Reshaping a minibinder against a TolC family protein

Our target is a TolC family protein from Bacteroidota, possibly a single domain of it: MLTGNTKIRIILKKRIAVFEKSAEQANENYRITKNKYDNGLATMTELLDADAAQISANVGVINAKADAALAYRKLLQTTGTLTIK

Our starting point is this 72-residue minibinder: SLEKVLEAILEEAEKSGDVSPEAIEIFKIVADELLKYFKKRKKGGPPPEMEIRAEKIIVKNVKNIAKKIKKA

The predicted pose of the binder on its target:
Amino acid sequence: MLTGNTKIRIILKKRIAVFEKSAEQANENYRITKNKYDNGLATMTELLDADAAQISANVGVINAKADAALAYRKLLQTTGTLTIK
Amino acid sequence: SLEKVLEAILEEAEKSGDVSPEAIEIFKIVADELLKYFKKRKKGGPPPEMEIRAEKIIVKNVKNIAKKIKKA
């Protein structure tokens, strides 16, 4: 029982870390694309695409944290570890 | 606007009485994080058309997150 709880929390934290890494990569790609755009070396379409990817990745981190919070609460309810009231 | 959408979702969840207090608190955290992100990106000075597009993407995602939280 307690071993399962610990494994689930580790999995949820690892999933958040994956999303955080993806967001870091998308933010860096946006920064590079913006610099190119400002120097006439990238199109507005390329900048819009990089921005959309950046937005989706950063929202993905927030969503992953929400998923983790919901999954952990459901675990506590299922195990009866805490009073829900 | 993003702020209005977030307020409407929160009011609906609180009025329904079917959404747990903990689920409401999780959504409040999500809303705060999204507002901070949106405000932070505006400081970068992106063109207005780009900000309109960004807000639409964020709004779509927050509605999906809200559905998931309300089911929990």
């Amino acid at each position: 029982m307690l071993t399962g709880n610990t494994k689930i929390r580790i999995i949820l934290k690892k999933r958040i870390a994956v999303f955080e890494k993806s967001a870091e990569q998308a933010n860096e790609n946006y920064r590079i694309t913006k610099n190119k755009y400002d120097n006439g070396l990238a199109t507005m379409t390329e900048l819009l695409d990089a921005d959309a990817a950046q937005i989706s990745a950063n929202v993905g981190v927030i969503n992953a944290k929400a998923d983790a919070a919901l999954a952990y609460r459901k675990l506590l309810q299922t195990t009866g570890t805490l009073t829900i009231k | 606007s993003l702020e209005k959408v977030l307020e409407a979702i929160l009011e609906e969840a609180e009025k329904s009485g079917d959404v747990s207090p903990e689920a409401i608190e999780i959504f409040k955290i999500v809303a705060d994080e999204l507002l901070k992100y949106f405000k932070k990106r505006k400081k970068g000075g992106p063109p207005p058309e780009m900000e309109i597009r960004a807000e639409k993407i964020i709004v779509k995602n927050v509605k999906n997150i809200a559905k998931k939280i309300k089911k929990a």

The site is helical. Target L48, I55, V59, I62 and L70 offer nonpolar surface, interspersed with polar N58 and N63 and charged D51, D67 and R73. The binder meets it with its second and third helices. Every structure and outcome we discuss is a model's prediction, untested by experiment. Each variant is built on and compared with the working design, the best so far, and changes always refer to binder residues.

1. We begin with V30L/E33W/R53L, predicted to be a large setback. On the second helix, L30 still meets target I62, but W33 shifts from that residue to target N58. On the third, L53 lacks the arginine's hydrogen bond to the backbone of target L48. Any of these could contribute.

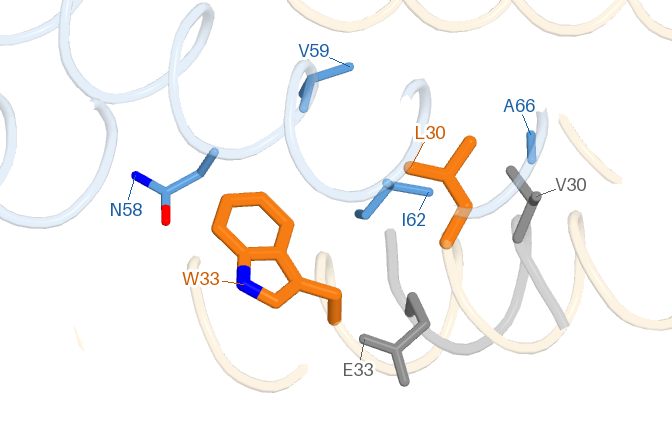
Close-up of E33W and V30L near target N58, V59, I62 and A66, with old side chains gray, new ones orange and target residues blue. Only one of the repeated predictions is pictured each time, with dashes for its possible hydrogen bonds; the text follows the consensus of the predictions, so the two can differ.

2. For this binder, Y37L/R53L/K68R is expected to hinder binding severely. L37 still rests on target N58, but L53 leaves target L48. R68 keeps the salt bridge to target D67 while dropping the hydrogen bond to target N63. The lost hydrogen bonds at binder positions 53 and 68 are plausible causes.

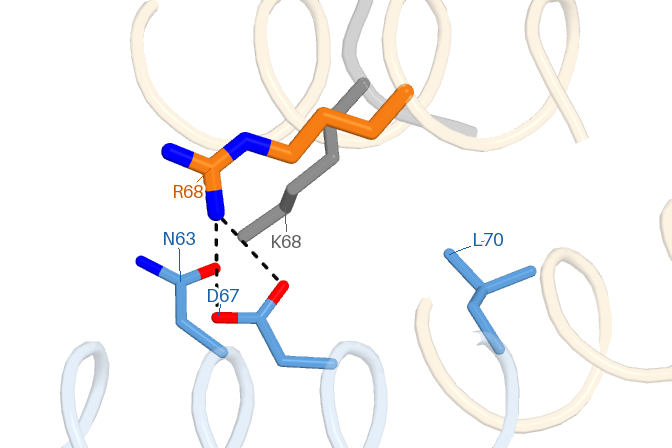
Close-up of K68R with target N63, D67 and L70.

3. With I65V, predicted binding deteriorates. The third-helix isoleucine lies against target N63, which valine, one carbon smaller, only grazes. Binder K68 also loses its hydrogen bond there, so that carbon may help seat the helix.

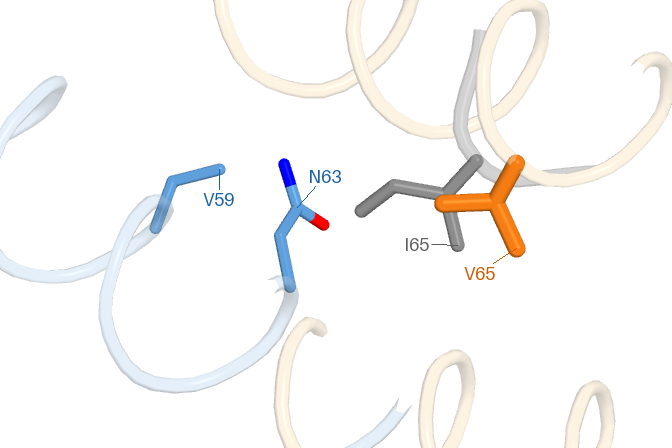
Close-up of I65V with target V59 and N63.

4. Per the model, Y37S/R41H/K68T probably lowers affinity sharply. The original residues reach target N58, D51, I55, N63 and D67, with two salt bridges among them. All three replacements are shorter, but the variant cannot be placed reliably, so their contacts are unknown.

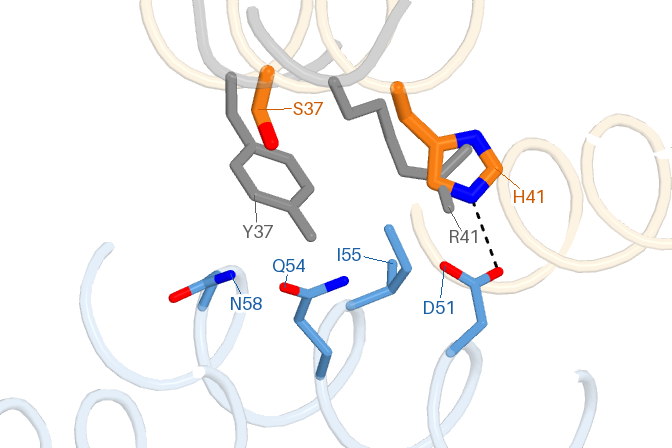
Close-up of R41H and Y37S with target D51, Q54, I55 and N58.

5. I57V comes out as a predicted setback. On the third helix, isoleucine spans target A52 and I55, whereas valine reaches only I55. Binder I58 loses that same target isoleucine, suggesting that this nonpolar patch needs filling.

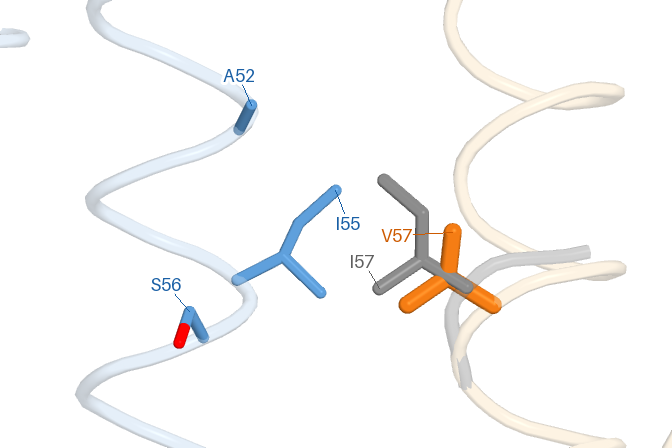
Close-up of I57V with target A52, I55 and S56.

6. A23Q/P46A/M50Q is expected to help binding. On the second helix, Q23 gains contact with target R73, while loop position 46 stays off the target. On the third, glutamine replaces methionine's purely packing role with hydrogen bonds to target Y30 and D51, and still touches target L48. That polar match is a plausible reason, though no change is isolated. All three enter the working design.

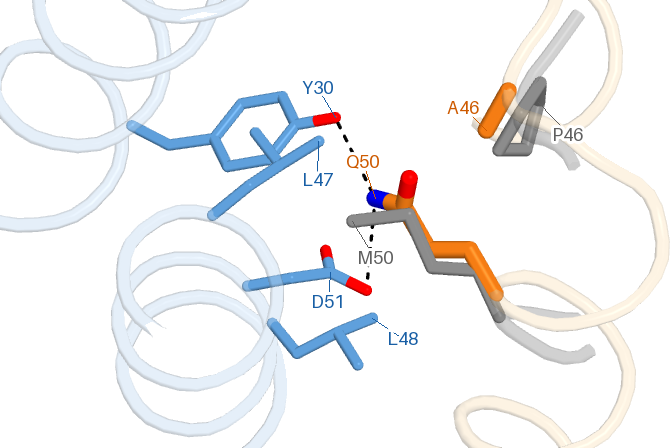
Close-up of M50Q and P46A with target Y30, L47, L48 and D51.

7. With I65A, modelled binding deteriorates greatly. Alanine makes no lasting contact with target N63, and binder Q23 and V30 lose contacts too. Taken with the valine result, this suggests that trimming this side chain loosens the wider interface.

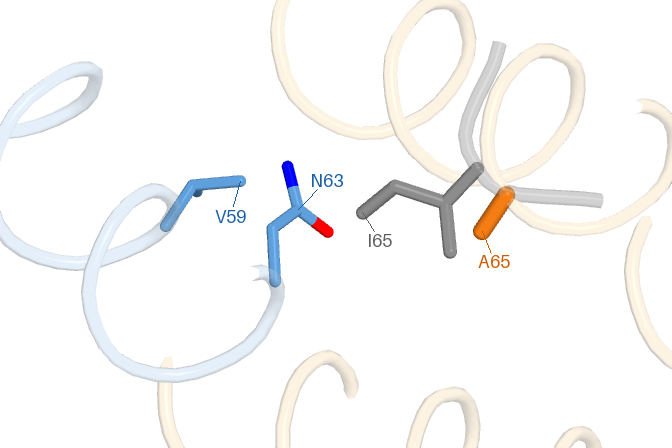
Close-up of I65A with target V59 and N63.

8. The model says L34F probably boosts affinity. In the working design, this second-helix leucine touches only target I62, while phenylalanine covers both V59 and I62. The broader ring likely fills this nonpolar surface better. We carry F34 forward.

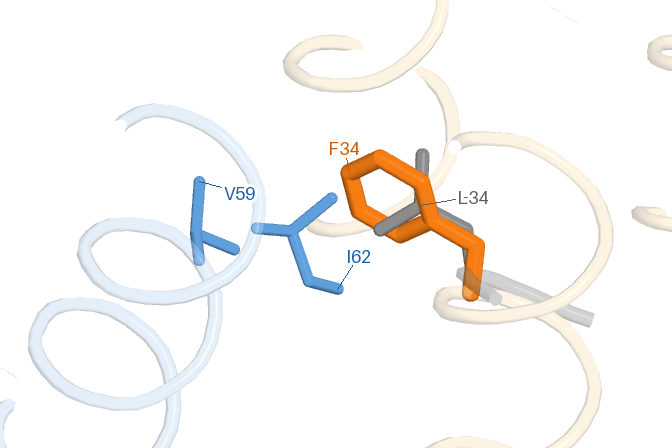
Close-up of L34F with target V59 and I62.

9. K63R is a neutral change in the prediction. Neither side chain at this third-helix position holds a target contact, and the positive charge is preserved. We keep the lysine.

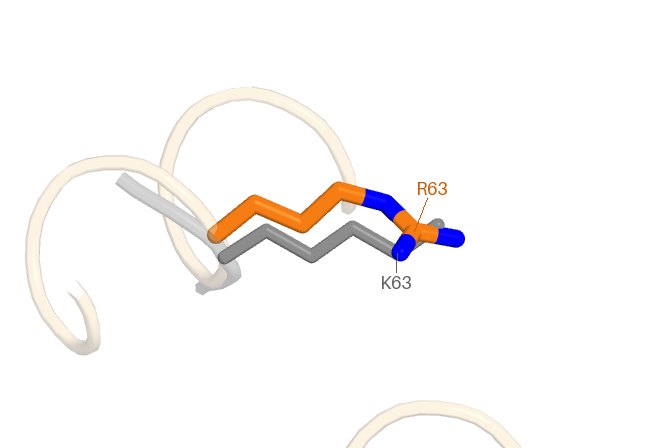
Close-up of K63R, with no target residue near enough to draw.

10. K71N is also expected to be binding-neutral. Near the binder's end, neither residue engages the target, which may be why losing the charge matters little. The working design stands.

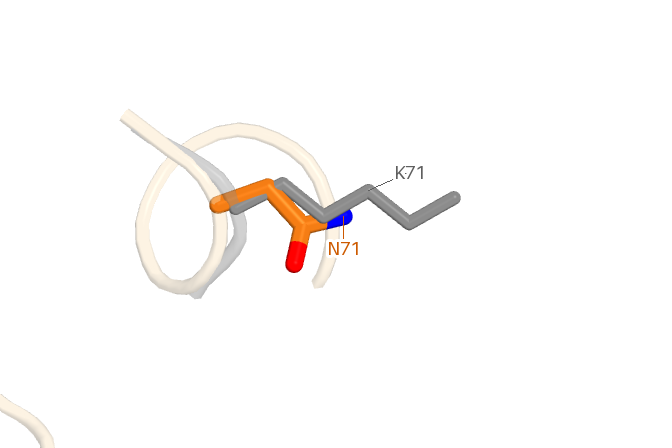
Close-up of K71N, with no target residue near enough to draw.

11. With E49L/I65Q/A72N, predicted binding falls steeply. L49 merely brushes target L48, and terminal N72 loosens alanine's contact with target L70. Q65 gains a hydrogen bond to target N63, but binder K68 loses its own, and binder E33 loses its salt bridge to target K65. A new hydrogen bond need not be a net gain.

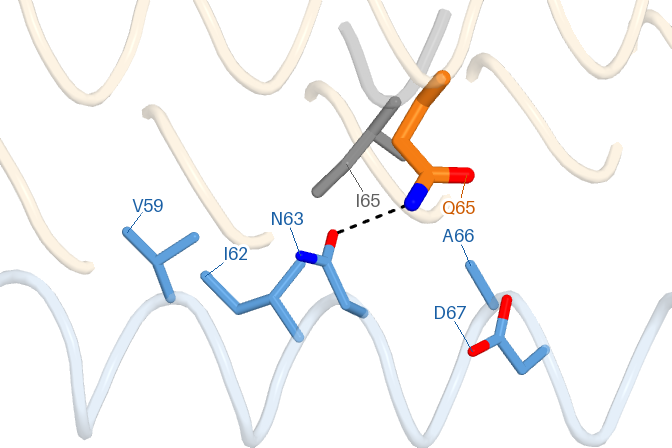
Close-up of I65Q with target V59, I62, N63, A66 and D67.

12. According to the model, Y37L/Q50M/K68N probably lowers affinity. L37 retains target N58, but restoring methionine removes the hydrogen bonds to target Y30 and D51. The short, neutral N68 gives up both the salt bridge to target D67 and the hydrogen bond to target N63. Either polar loss could matter.

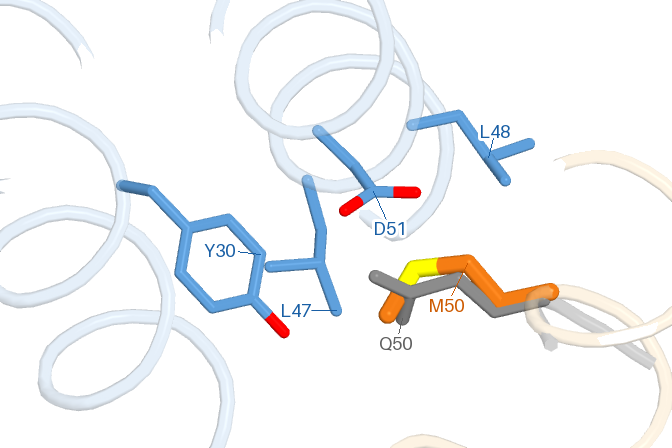
Close-up of Q50M with target Y30, L47, L48 and D51.

13. E33Q/Y37N/I65H is a major predicted setback. It removes the charge paired with target K65, the ring on target N58 and the isoleucine on target N63. No trustworthy binding arrangement emerges, so new contacts cannot explain the result.

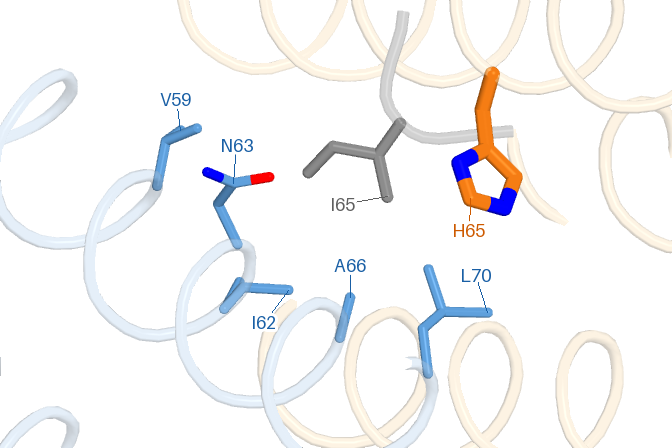
Close-up of I65H, laid onto the earlier design's pose, with target V59, I62, N63, A66 and L70.

14. F34Q/Y37D/G44D is expected to hinder binding badly. Q34 keeps target I62 but loses V59, and D37 hardly reaches target N58. At the end of the second helix, D44 adds a backbone hydrogen bond to target K34, apparently too little to offset two lost aromatic rings.

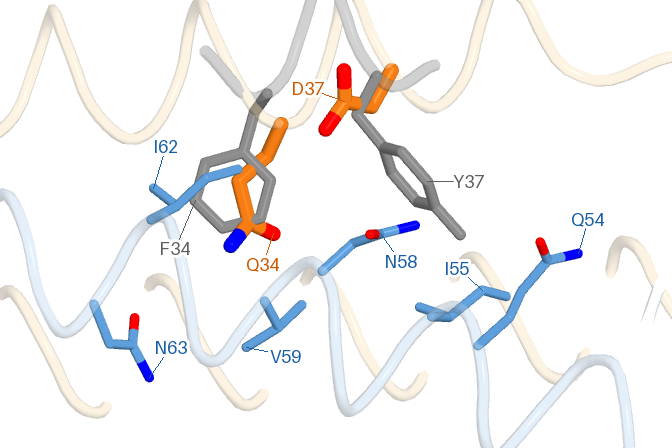
Close-up of F34Q and Y37D with target I55, N58, V59 and I62.

15. With G45E/Q50Y/I65M, computed binding weakens. Loop position 45 only skims target K34, before and after. M65 retains target N63 and adds A66, but Y50 forfeits the hydrogen bonds to target Y30 and D51, and binder K68 loses its bond to target N63. These losses may outweigh the added packing.

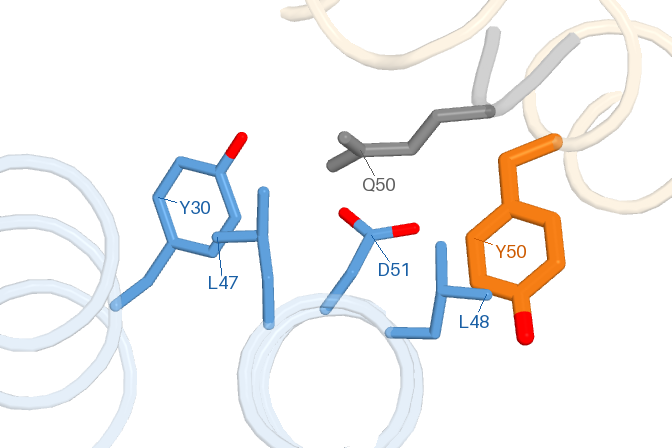
Close-up of Q50Y with target Y30, L47, L48 and D51.

16. Per the model, E49R probably leaves affinity about the same. Neither residue on this third-helix site maintains a target contact, which may explain why even a charge reversal is tolerated. We keep the glutamate.

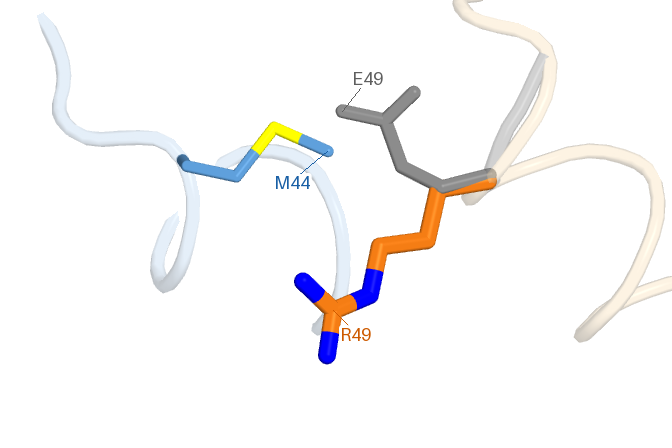
Close-up of E49R with target M44.

17. Y37F/A54N/I65V amounts to a large predicted setback. F37 keeps target N58 and adds I55, and third-helix N54 gains a hydrogen bond to target D51. But V65 again pulls back from target N63, and binder F34 loses target V59. Valine was unfavorable alone, though the others may add to the cost.

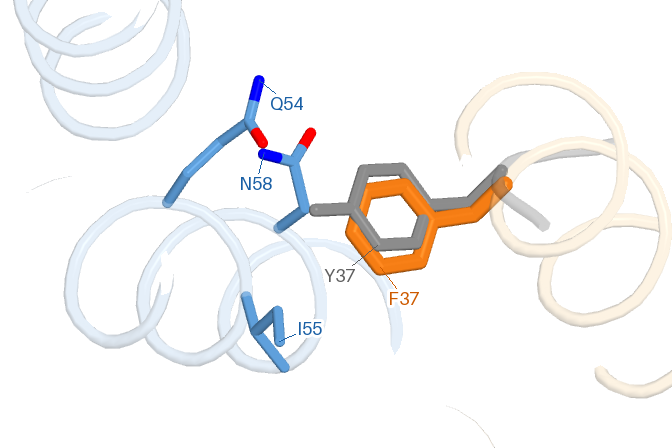
Close-up of Y37F with target Q54, I55 and N58.

18. E22Q/Y37E/R41K is expected to hinder binding greatly. On the second helix, Q22 and E37 gain hydrogen bonds to target R73 and N58 respectively, and K41 preserves the salt bridge to target D51. Binder E33 does lose target K65, but the contacts do not readily explain so large a drop.

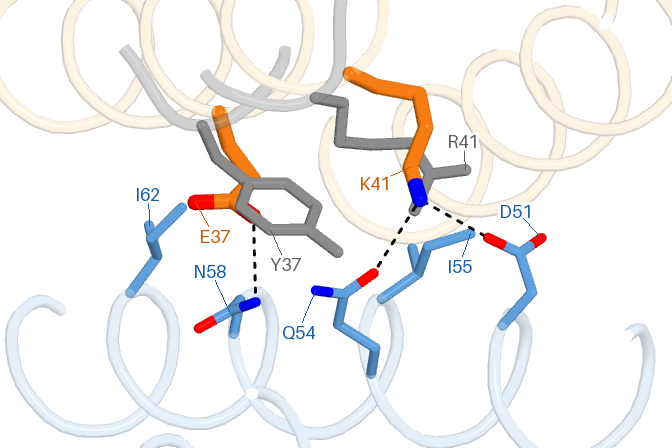
Close-up of R41K and Y37E with target D51, Q54, I55, N58 and I62.

The best design overall is variant 8, which carries A23Q/L34F/P46A/M50Q. It is predicted to bind better than the start, with a confidently modelled interface: SLEKVLEAILEEAEKSGDVSPEQIEIFKIVADEFLKYFKKRKKGGAPPEQEIRAEKIIVKNVKNIAKKIKKA

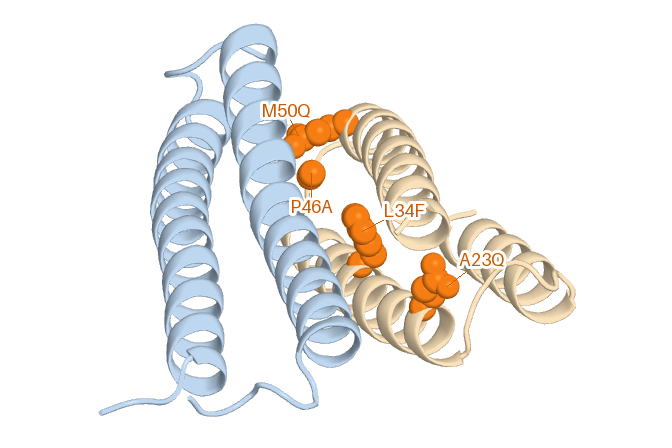
The whole final complex, with the target pale blue, the binder pale orange and side chains that differ from the start as orange spheres.

So what does this target want? The predictions favor well-filled packing: phenylalanine at binder position 34 over target V59 and I62, isoleucine at 57 against target I55, and isoleucine at 65 against target N63. Single changes support each choice. Binder I26, V30 and A72 extend the nonpolar contact toward target A66 and L70.

Around that core, the predictions favor matched polar partners: binder Q50 for target Y30 and D51, R41 for target D51, E33 for target K65, K68 for target N63 and D67, and Q23 beside target R73. Binder Y37 on target N58 also looks worth keeping, since every variant replacing it fares worse. These preferences are less certain, because those positions only ever change in groups.

Binder positions 49, 63 and 71 tolerate the swaps tried. What the predictions advise against is shrinking the core side chains, or giving up established packing and salt bridges for an extra hydrogen bond.